Biochemist: The target is an AraC family transcriptional regulator from Eubacteriales, possibly just one domain of it.

Its sequence is: MFLDMLDLENTKRLNQYVSGQVETIKEIHSLMTSDLKRHYTIKELSKQYLMNTTTLKSVFKAVYGMPIASCMKEYRMKLASNMLLQEDKSISEIAAAVGYKSQSKFTSAFRDIFQILPTAYQKLYRNQ

The starting minibinder, 64 residues long, is: SKEKAMIKKLQKLGKELKTEEDRKLYILAFGVFLNAIENGNSEKAEELFSLMVSVFERAIKKNQ

This is the structural model for those sequences.
């Protein structure tokens, strides 16, 4: 009983220490998703939030389940998929809107996430 | 150094964790610990080290 109570208290205290980092990582994610045309480097984020680059990468992966770059790629592609179905924009315009300067790179990233090309995705699901 | 010994100890503990919940908490806590070391906050780093050893050694024993 005393050991179980000590374990619970120490676990609670440990969780209290980590909660501030979790909130900081959520703020970083919010910052990066607020303006997709703004590209933040790990060094910029590290300096702005006073968290070294190794820690930032590790804690981000623990909170979001994937590396920063992968997380942002998925976010951009999800938004792009909605635009493909709901907006009357060219593939080039959608790519630019979600932060891709190259339609070729956008198309490759979209295929990585959705397993089909943006045009095929649009053809399959638009006006369903 | 004392810091290197603490890091080595925590890394060994991390390799022995078996549940996803324990590994997630370990990764978060180790990040706070390393940040405290980087910022020169010895008191916080030592308290985190003590808490991490206590929590994770018990977690390892419970899963044996």
């Amino acid at each position: 009983m005393f050991l179980d109570m000590l374990d619970l208290e120490n676990t609670k205290r440990l969780n209290q220490y980590v909660s501030g980092q979790v909130e900081t990582i959520k703020e970083i994610h919010s910052l990066m998703t607020s303006d997709l045309k703004r590209h933040y480097t790990i060094k910029e984020l590290s300096k702005q939030y006073l968290m070294n680059t190794t820690t930032l990468k590790s804690v981000f992966k623990a909170v979001y389940g994937m590396p920063i770059a992968s997380c942002m790629k998925e976010y951009r592609m999800k938004l792009a998929s909605n635009m493909l179905l709901q907006e009357d924009k060219s593939i080039s315009e959608i790519a630019a809107a979600v932060g891709y300067k190259s339609q070729s790179k956008f198309t490759s990233a979209f295929r990585d996430i959705f397993q089909i090309l943006p045009t095929a995705y649009q053809k399959l699901y638009r006006n369903q | 150094s004392k810091e290197k010994a603490m890091i080595k100890k925590l890394q060994k503990l991390g390799k022995e964790l078996k549940t996803e919940e324990d590994r997630k908490l370990y990764i978060l806590a180790f990040g706070v610990f390393l940040n405290a070391i980087e910022n020169g906050n010895s008191e916080k780093a030592e308290e985190l080290f003590s808490l991490m050893v206590s929590v994770f050694e018990r977690a390892i024993k419970k899963n044996q």

Where does it sit?

Structural biologist: Its second and third helices lie against a mostly helical site. The target offers nonpolar surface at Leu14, Tyr17, Val18 and Ala62, alongside polar residues such as Asn10, Gln21 and Asn52. Every structure and binding effect here is computed, not measured.

Biochemist: Does the binder attach better after the swap I7T?

Structural biologist: No, it is predicted to attach about as before. Neither isoleucine nor threonine at this first-helix position makes steady target contact. Elsewhere, binder Lys62 loses its salt bridge to target Asp7, at no apparent cost. The starting design remains the current lead.

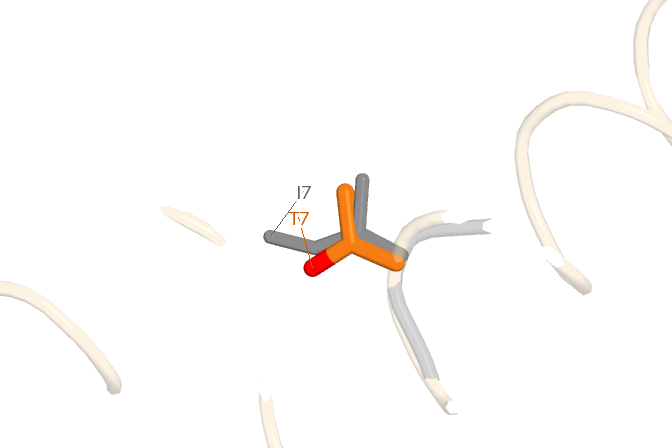
The I7T swap, with the old side chain gray and the new one orange; target residues, otherwise blue, are too distant to appear. The close-ups each come from a single predicted structure, whose polar contacts are dashed; the text goes by what most predictions agree on, which may be fewer bonds.

Biochemist: Would K62A strengthen the grip?

Structural biologist: No, predicted binding stays roughly where it is. Alanine removes that same salt bridge, between the end of the binder's third helix and target Asp7. Exposed ion pairs often contribute little because water competes for both charges, which may apply here.

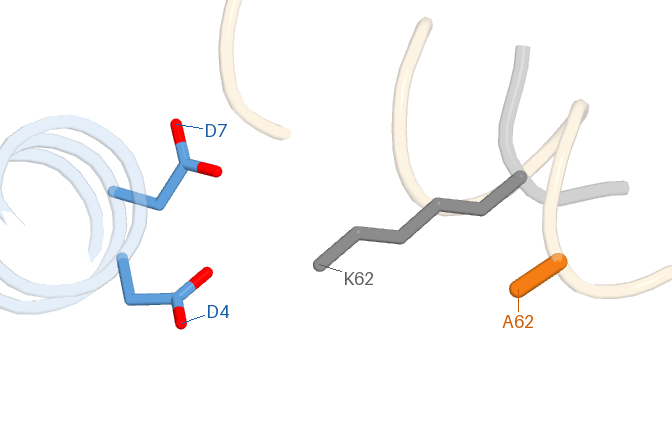
K62A, with target Asp4 and Asp7.

Biochemist: How does R58W affect the favourability of binding?

Structural biologist: It goes down in the prediction. Arg58, on the binder's third helix, hydrogen-bonds to the backbone of target Leu3 and rests against Leu3 and Asp7. The tryptophan variant has no reliable placement, so I can only infer that a flexible cation suits this acidic neighbourhood better than a bulky ring.

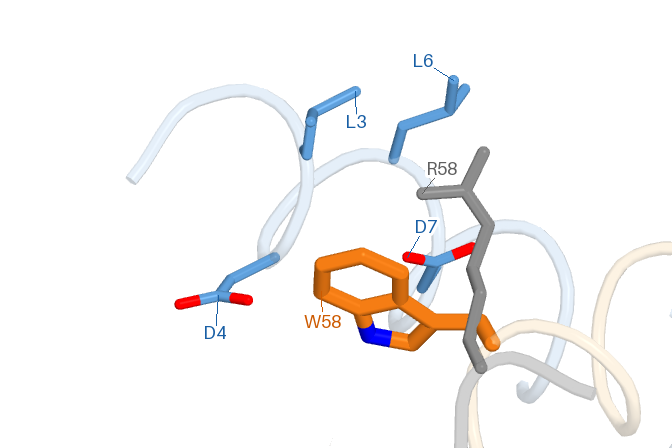
R58W, with target Leu3, Asp4, Leu6 and Asp7.

Biochemist: Is L25Y+N41D a stronger or weaker binder than the current lead?

Structural biologist: Far stronger, by prediction, and it becomes the current lead. On the binder's second helix, Leu25 touches target Leu14. Tyr25 keeps that contact, reaches target Val18, and hydrogen-bonds to both the backbone and side chain of target Asn15. Binder position 41, in a loop, has no steady contact either way.

Other contacts shift too: binder Leu28 gains a backbone hydrogen bond to target Gln21, and binder Arg58 replaces Lys62 in pairing with target Asp7. Tyrosine, with a ring for packing and a polar tip, is the likelier contributor, but neither swap is tested alone.

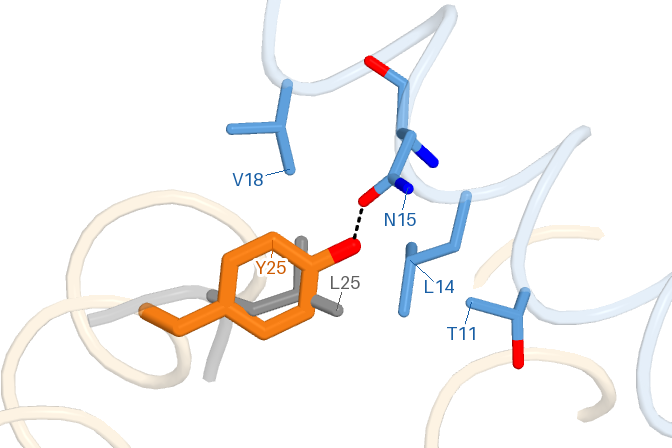
L25Y, with target Thr11, Leu14, Asn15 and Val18.

Biochemist: Does the binder attach better after L34S?

Structural biologist: Yes, it is predicted to attach better, and the swap is kept. Leu34, on the binder's second helix, only grazes target Thr55. Ser34 lightly brushes target Asn52 and Thr55, while binder Asn35 gains contact with target Met51. Perhaps a small polar residue lets this stretch settle against the polar patch.

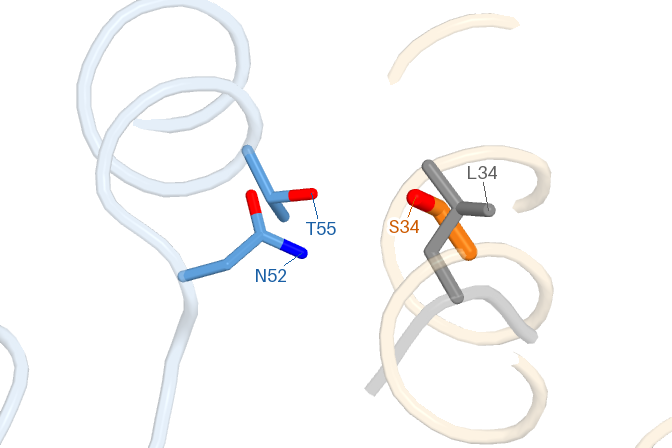
L34S, with target Asn52 and Thr55.

Biochemist: Would L48W tighten the grip?

Structural biologist: No, it greatly weakens the predicted grip. Leu48, on the binder's third helix, lies against target Tyr17. With tryptophan, no dependable bound arrangement emerges, possibly because the large ring cannot fit there.

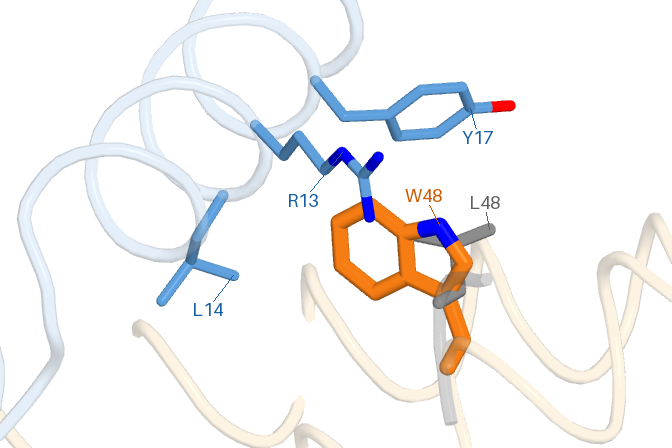
L48W, with target Arg13, Leu14 and Tyr17.

Biochemist: What does A29W+N35Y do to the favourability of binding?

Structural biologist: The computed favourability falls sharply. On the binder's second helix, Ala29 touches target Leu14, while Asn35 touches target Met51 and hydrogen-bonds to the backbone and side chain of Asn52. The variant cannot be placed with confidence. Crowding and lost hydrogen bonds are both plausible, and I cannot separate the swaps' effects.

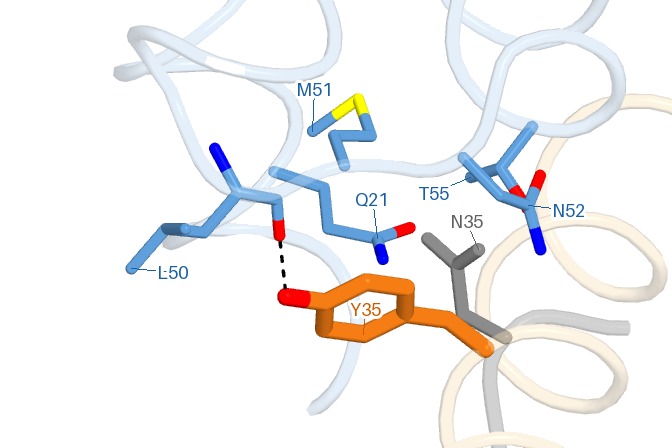
N35Y, with target Gln21, Leu50, Met51, Asn52 and Thr55.

Biochemist: Is S54D stronger or weaker than the current lead?

Structural biologist: Neither, it is predicted to be about on par, so serine stays. Both residues hydrogen-bond from the binder's third helix to target Asn10. Aspartate also puts a negative charge near target Asp7, with no evident net penalty.

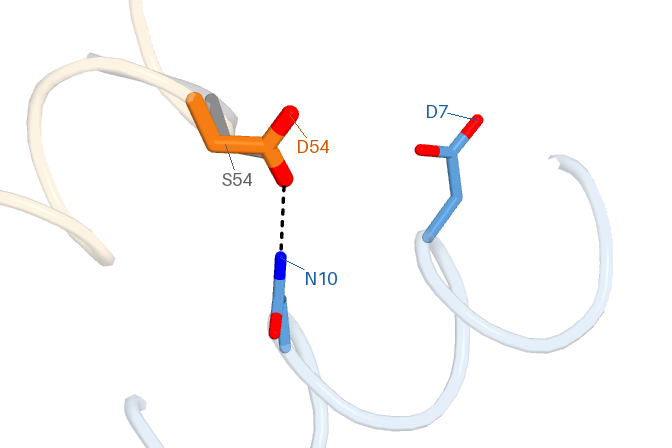
S54D, with target Asp7 and Asn10.

Biochemist: Does V32N+V55M attach better?

Structural biologist: No, it is predicted to attach far less well. Val32, on the binder's second helix, sits against target Tyr17 and Gln21. Asn32 still touches both, and hydrogen-bonds to Gln21 and the Tyr17 backbone. On the third helix, Met55 keeps valine's contact with target Leu14 and adds Thr11.

However, the hydrogen bonds from binder Leu28 to target Gln21 and binder Ser54 to target Asn10 disappear. Asparagine's bonds may not repay the cost of shedding water, though either swap could be responsible.

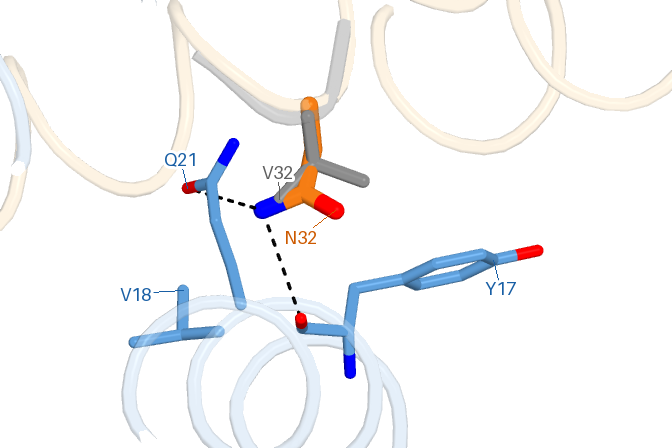
V32N, with target Tyr17, Val18 and Gln21.

Biochemist: Would V32N+E47Y strengthen the grip?

Structural biologist: No, the modelled grip is much weaker. Binder Asn32 makes the same contacts as in the previous variant, and Leu28 again loses its bond to target Gln21. Glu47, on the binder's third helix, forms a salt bridge with target Arg13 and both touches and hydrogen-bonds to Tyr17. Tyr47 keeps only the packing, and binder Leu51 loses contact with target Tyr17. V32N is a shared suspect, but it is not isolated.

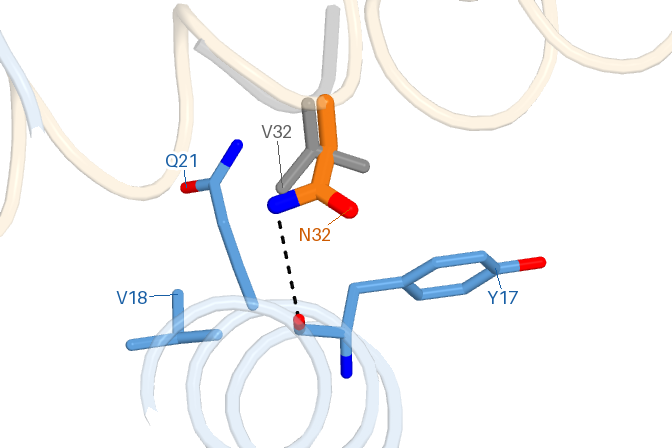
V32N, with target Tyr17, Val18 and Gln21.

Biochemist: How does L48F change the favourability of binding?

Structural biologist: It drops steeply in the prediction. Phenylalanine touches target Tyr17 as leucine does, but binder Glu47 loses its hold on Tyr17, and binder Leu51 leaves target Leu14. The rigid ring seems to disturb its neighbours, which fits the tryptophan result.

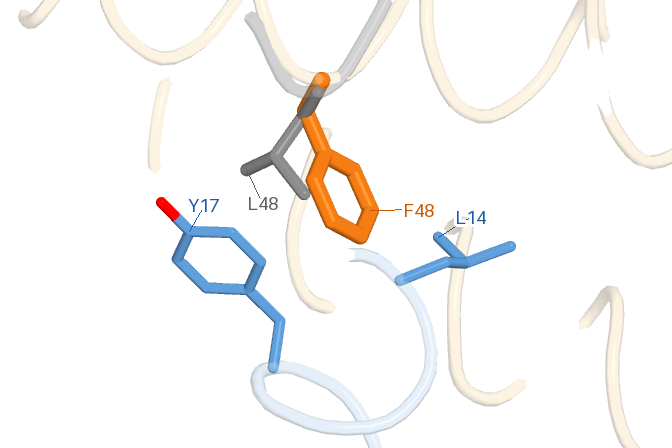
L48F, with target Leu14 and Tyr17.

Biochemist: Is I27N a stronger or weaker binder?

Structural biologist: Much weaker, as computed. Ile27, on the binder's second helix, rests on target Ser58, whereas asparagine finds no lasting contact. Isoleucine's shape probably matters even against a polar residue, and asparagine is also less suited to helices.

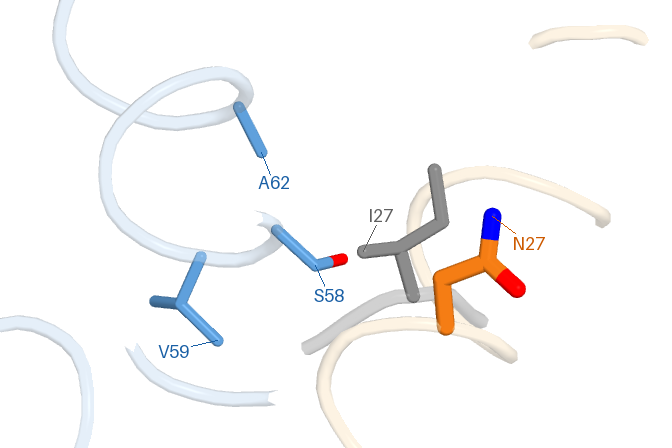
I27N, with target Ser58, Val59 and Ala62.

Biochemist: Does the binder attach better with S54A?

Structural biologist: No, predicted attachment is about as before, and the current lead stands. Alanine gives up serine's hydrogen bond and merely skims target Asn10, so that bond appears dispensable.

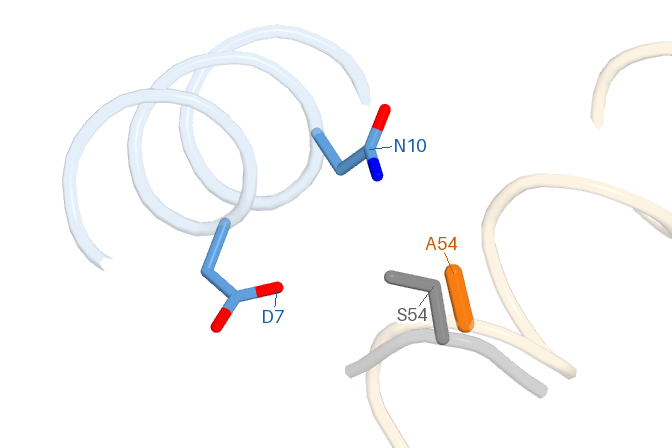
S54A, with target Asp7 and Asn10.

Biochemist: Would L28R improve the grip?

Structural biologist: No, it is predicted to weaken it severely. Leu28, on the binder's second helix, nestles among target Val18, Val59 and Ala62, with its backbone bonded to Gln21. Arginine retains only the Val18 contact, and binder Ile27 comes off target Ser58. A new hydrogen bond from binder Asn35 to the target's Leu50 backbone does not compensate. This nonpolar patch probably tolerates a charge poorly.

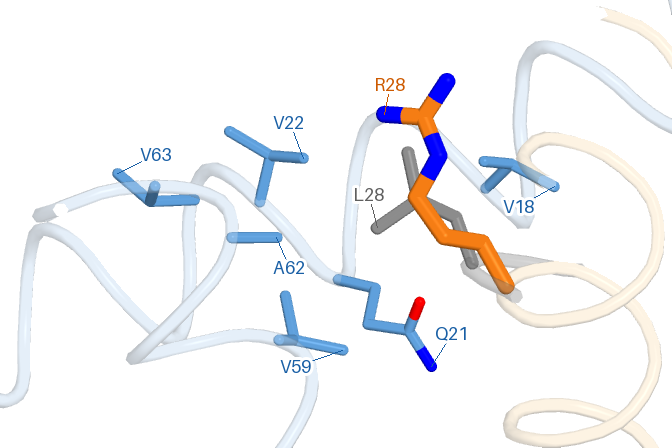
L28R, with target Val18, Gln21, Val22, Val59, Ala62 and Val63.

Biochemist: How does V32E+E47V affect the favourability of binding?

Structural biologist: The predicted favourability goes down. Binder Glu32 still lies against target Tyr17 and Gln21, but lacks valine's backbone hydrogen bond to Gln21. Binder Val47 hardly reaches target Arg13 and Tyr17, giving up glutamate's salt bridge and hydrogen bond. Either change could explain the decline.

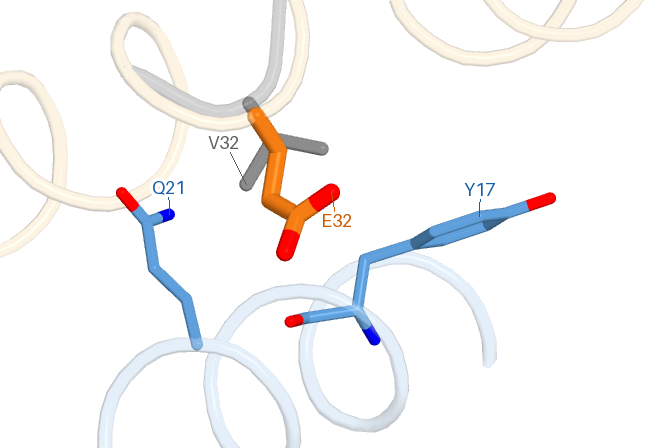
V32E, with target Tyr17 and Gln21.

Biochemist: Is E38S stronger or weaker than the current lead?

Structural biologist: Stronger in the prediction, and it becomes the current lead. Glu38, on the binder's second helix, by now has only glancing contact with target Asn52, whereas Ser38 hydrogen-bonds to it. Binder Ser34 also gains a hydrogen bond to target Thr55, and binder Asn39 to the target's Leu50 backbone, although binder Leu28 loses target Val59. The shorter side chain may let these polar surfaces draw together.

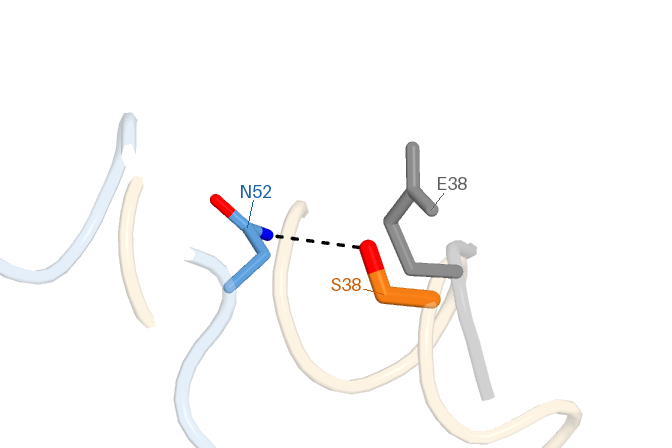
E38S, with target Asn52.

Biochemist: Does the binder attach better after K62G?

Structural biologist: No, it is expected to attach about as before, so lysine stays. In the current lead, Lys62 has no steady target contact from the end of the third helix, and glycine makes none either.

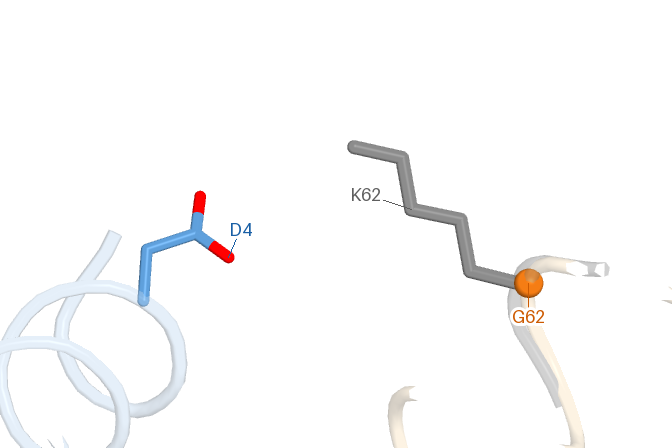
K62G, with target Asp4.

Biochemist: Would L48W strengthen the grip of this lead?

Structural biologist: No, the predicted grip is again far weaker. Binder Leu48 sits against target Tyr17, while the tryptophan variant has no trustworthy placement. Excess bulk remains the likely reason.

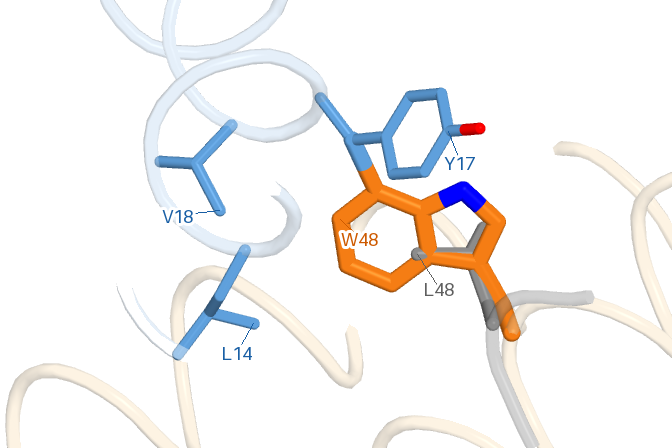
L48W, with target Leu14, Tyr17 and Val18.

Biochemist: Which design comes out best overall?

Structural biologist: The one carrying L25Y+L34S+E38S+N41D. It is predicted to bind far better than the start, with a confidently modelled interface.

Its sequence is: SKEKAMIKKLQKLGKELKTEEDRKYYILAFGVFSNAISNGDSEKAEELFSLMVSVFERAIKKNQ

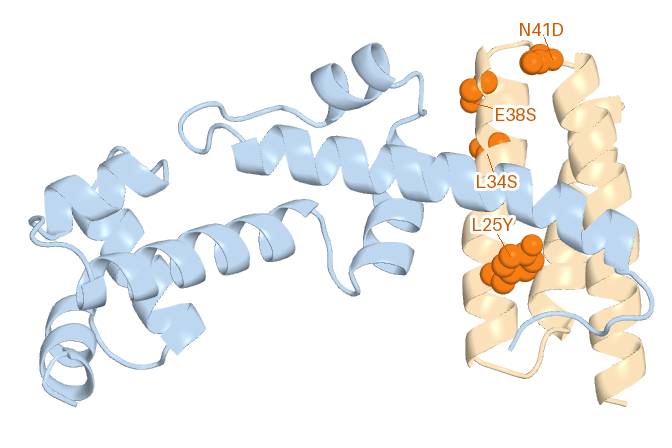
The final complex, with the target pale blue, the binder pale orange and the side chains that differ from the start as orange spheres.

Biochemist: What does this target want from a binder?

Structural biologist: The predictions favour closely fitting nonpolar side chains around target Leu14, Tyr17 and Val18, supplied by binder Leu28, Ala29, Val32, Leu48, Leu51, Met52 and Val55, with binder Ile27 against target Ser58. They favour designs with Tyr25, which combines packing with hydrogen bonds to target Asn15, though it arrives together with Asp41.

Near target Asn52 and Thr55, they favour small polar residues: binder Ser34 and Ser38, beside Asn35 and Asn39. Binder Arg58 appears worth keeping near target Asp4 and Asp7, as does Glu47 against target Tyr17, although the evidence for Glu47 comes from paired swaps. Binder positions 7, 54 and 62 tolerate the swaps tried.

The predictions argue against aromatic bulk at binder position 48, arginine at 28, asparagine at 27 and tryptophan at 58. Less certainly, they disfavour polar residues at 32 and large rings at 29 and 35 together.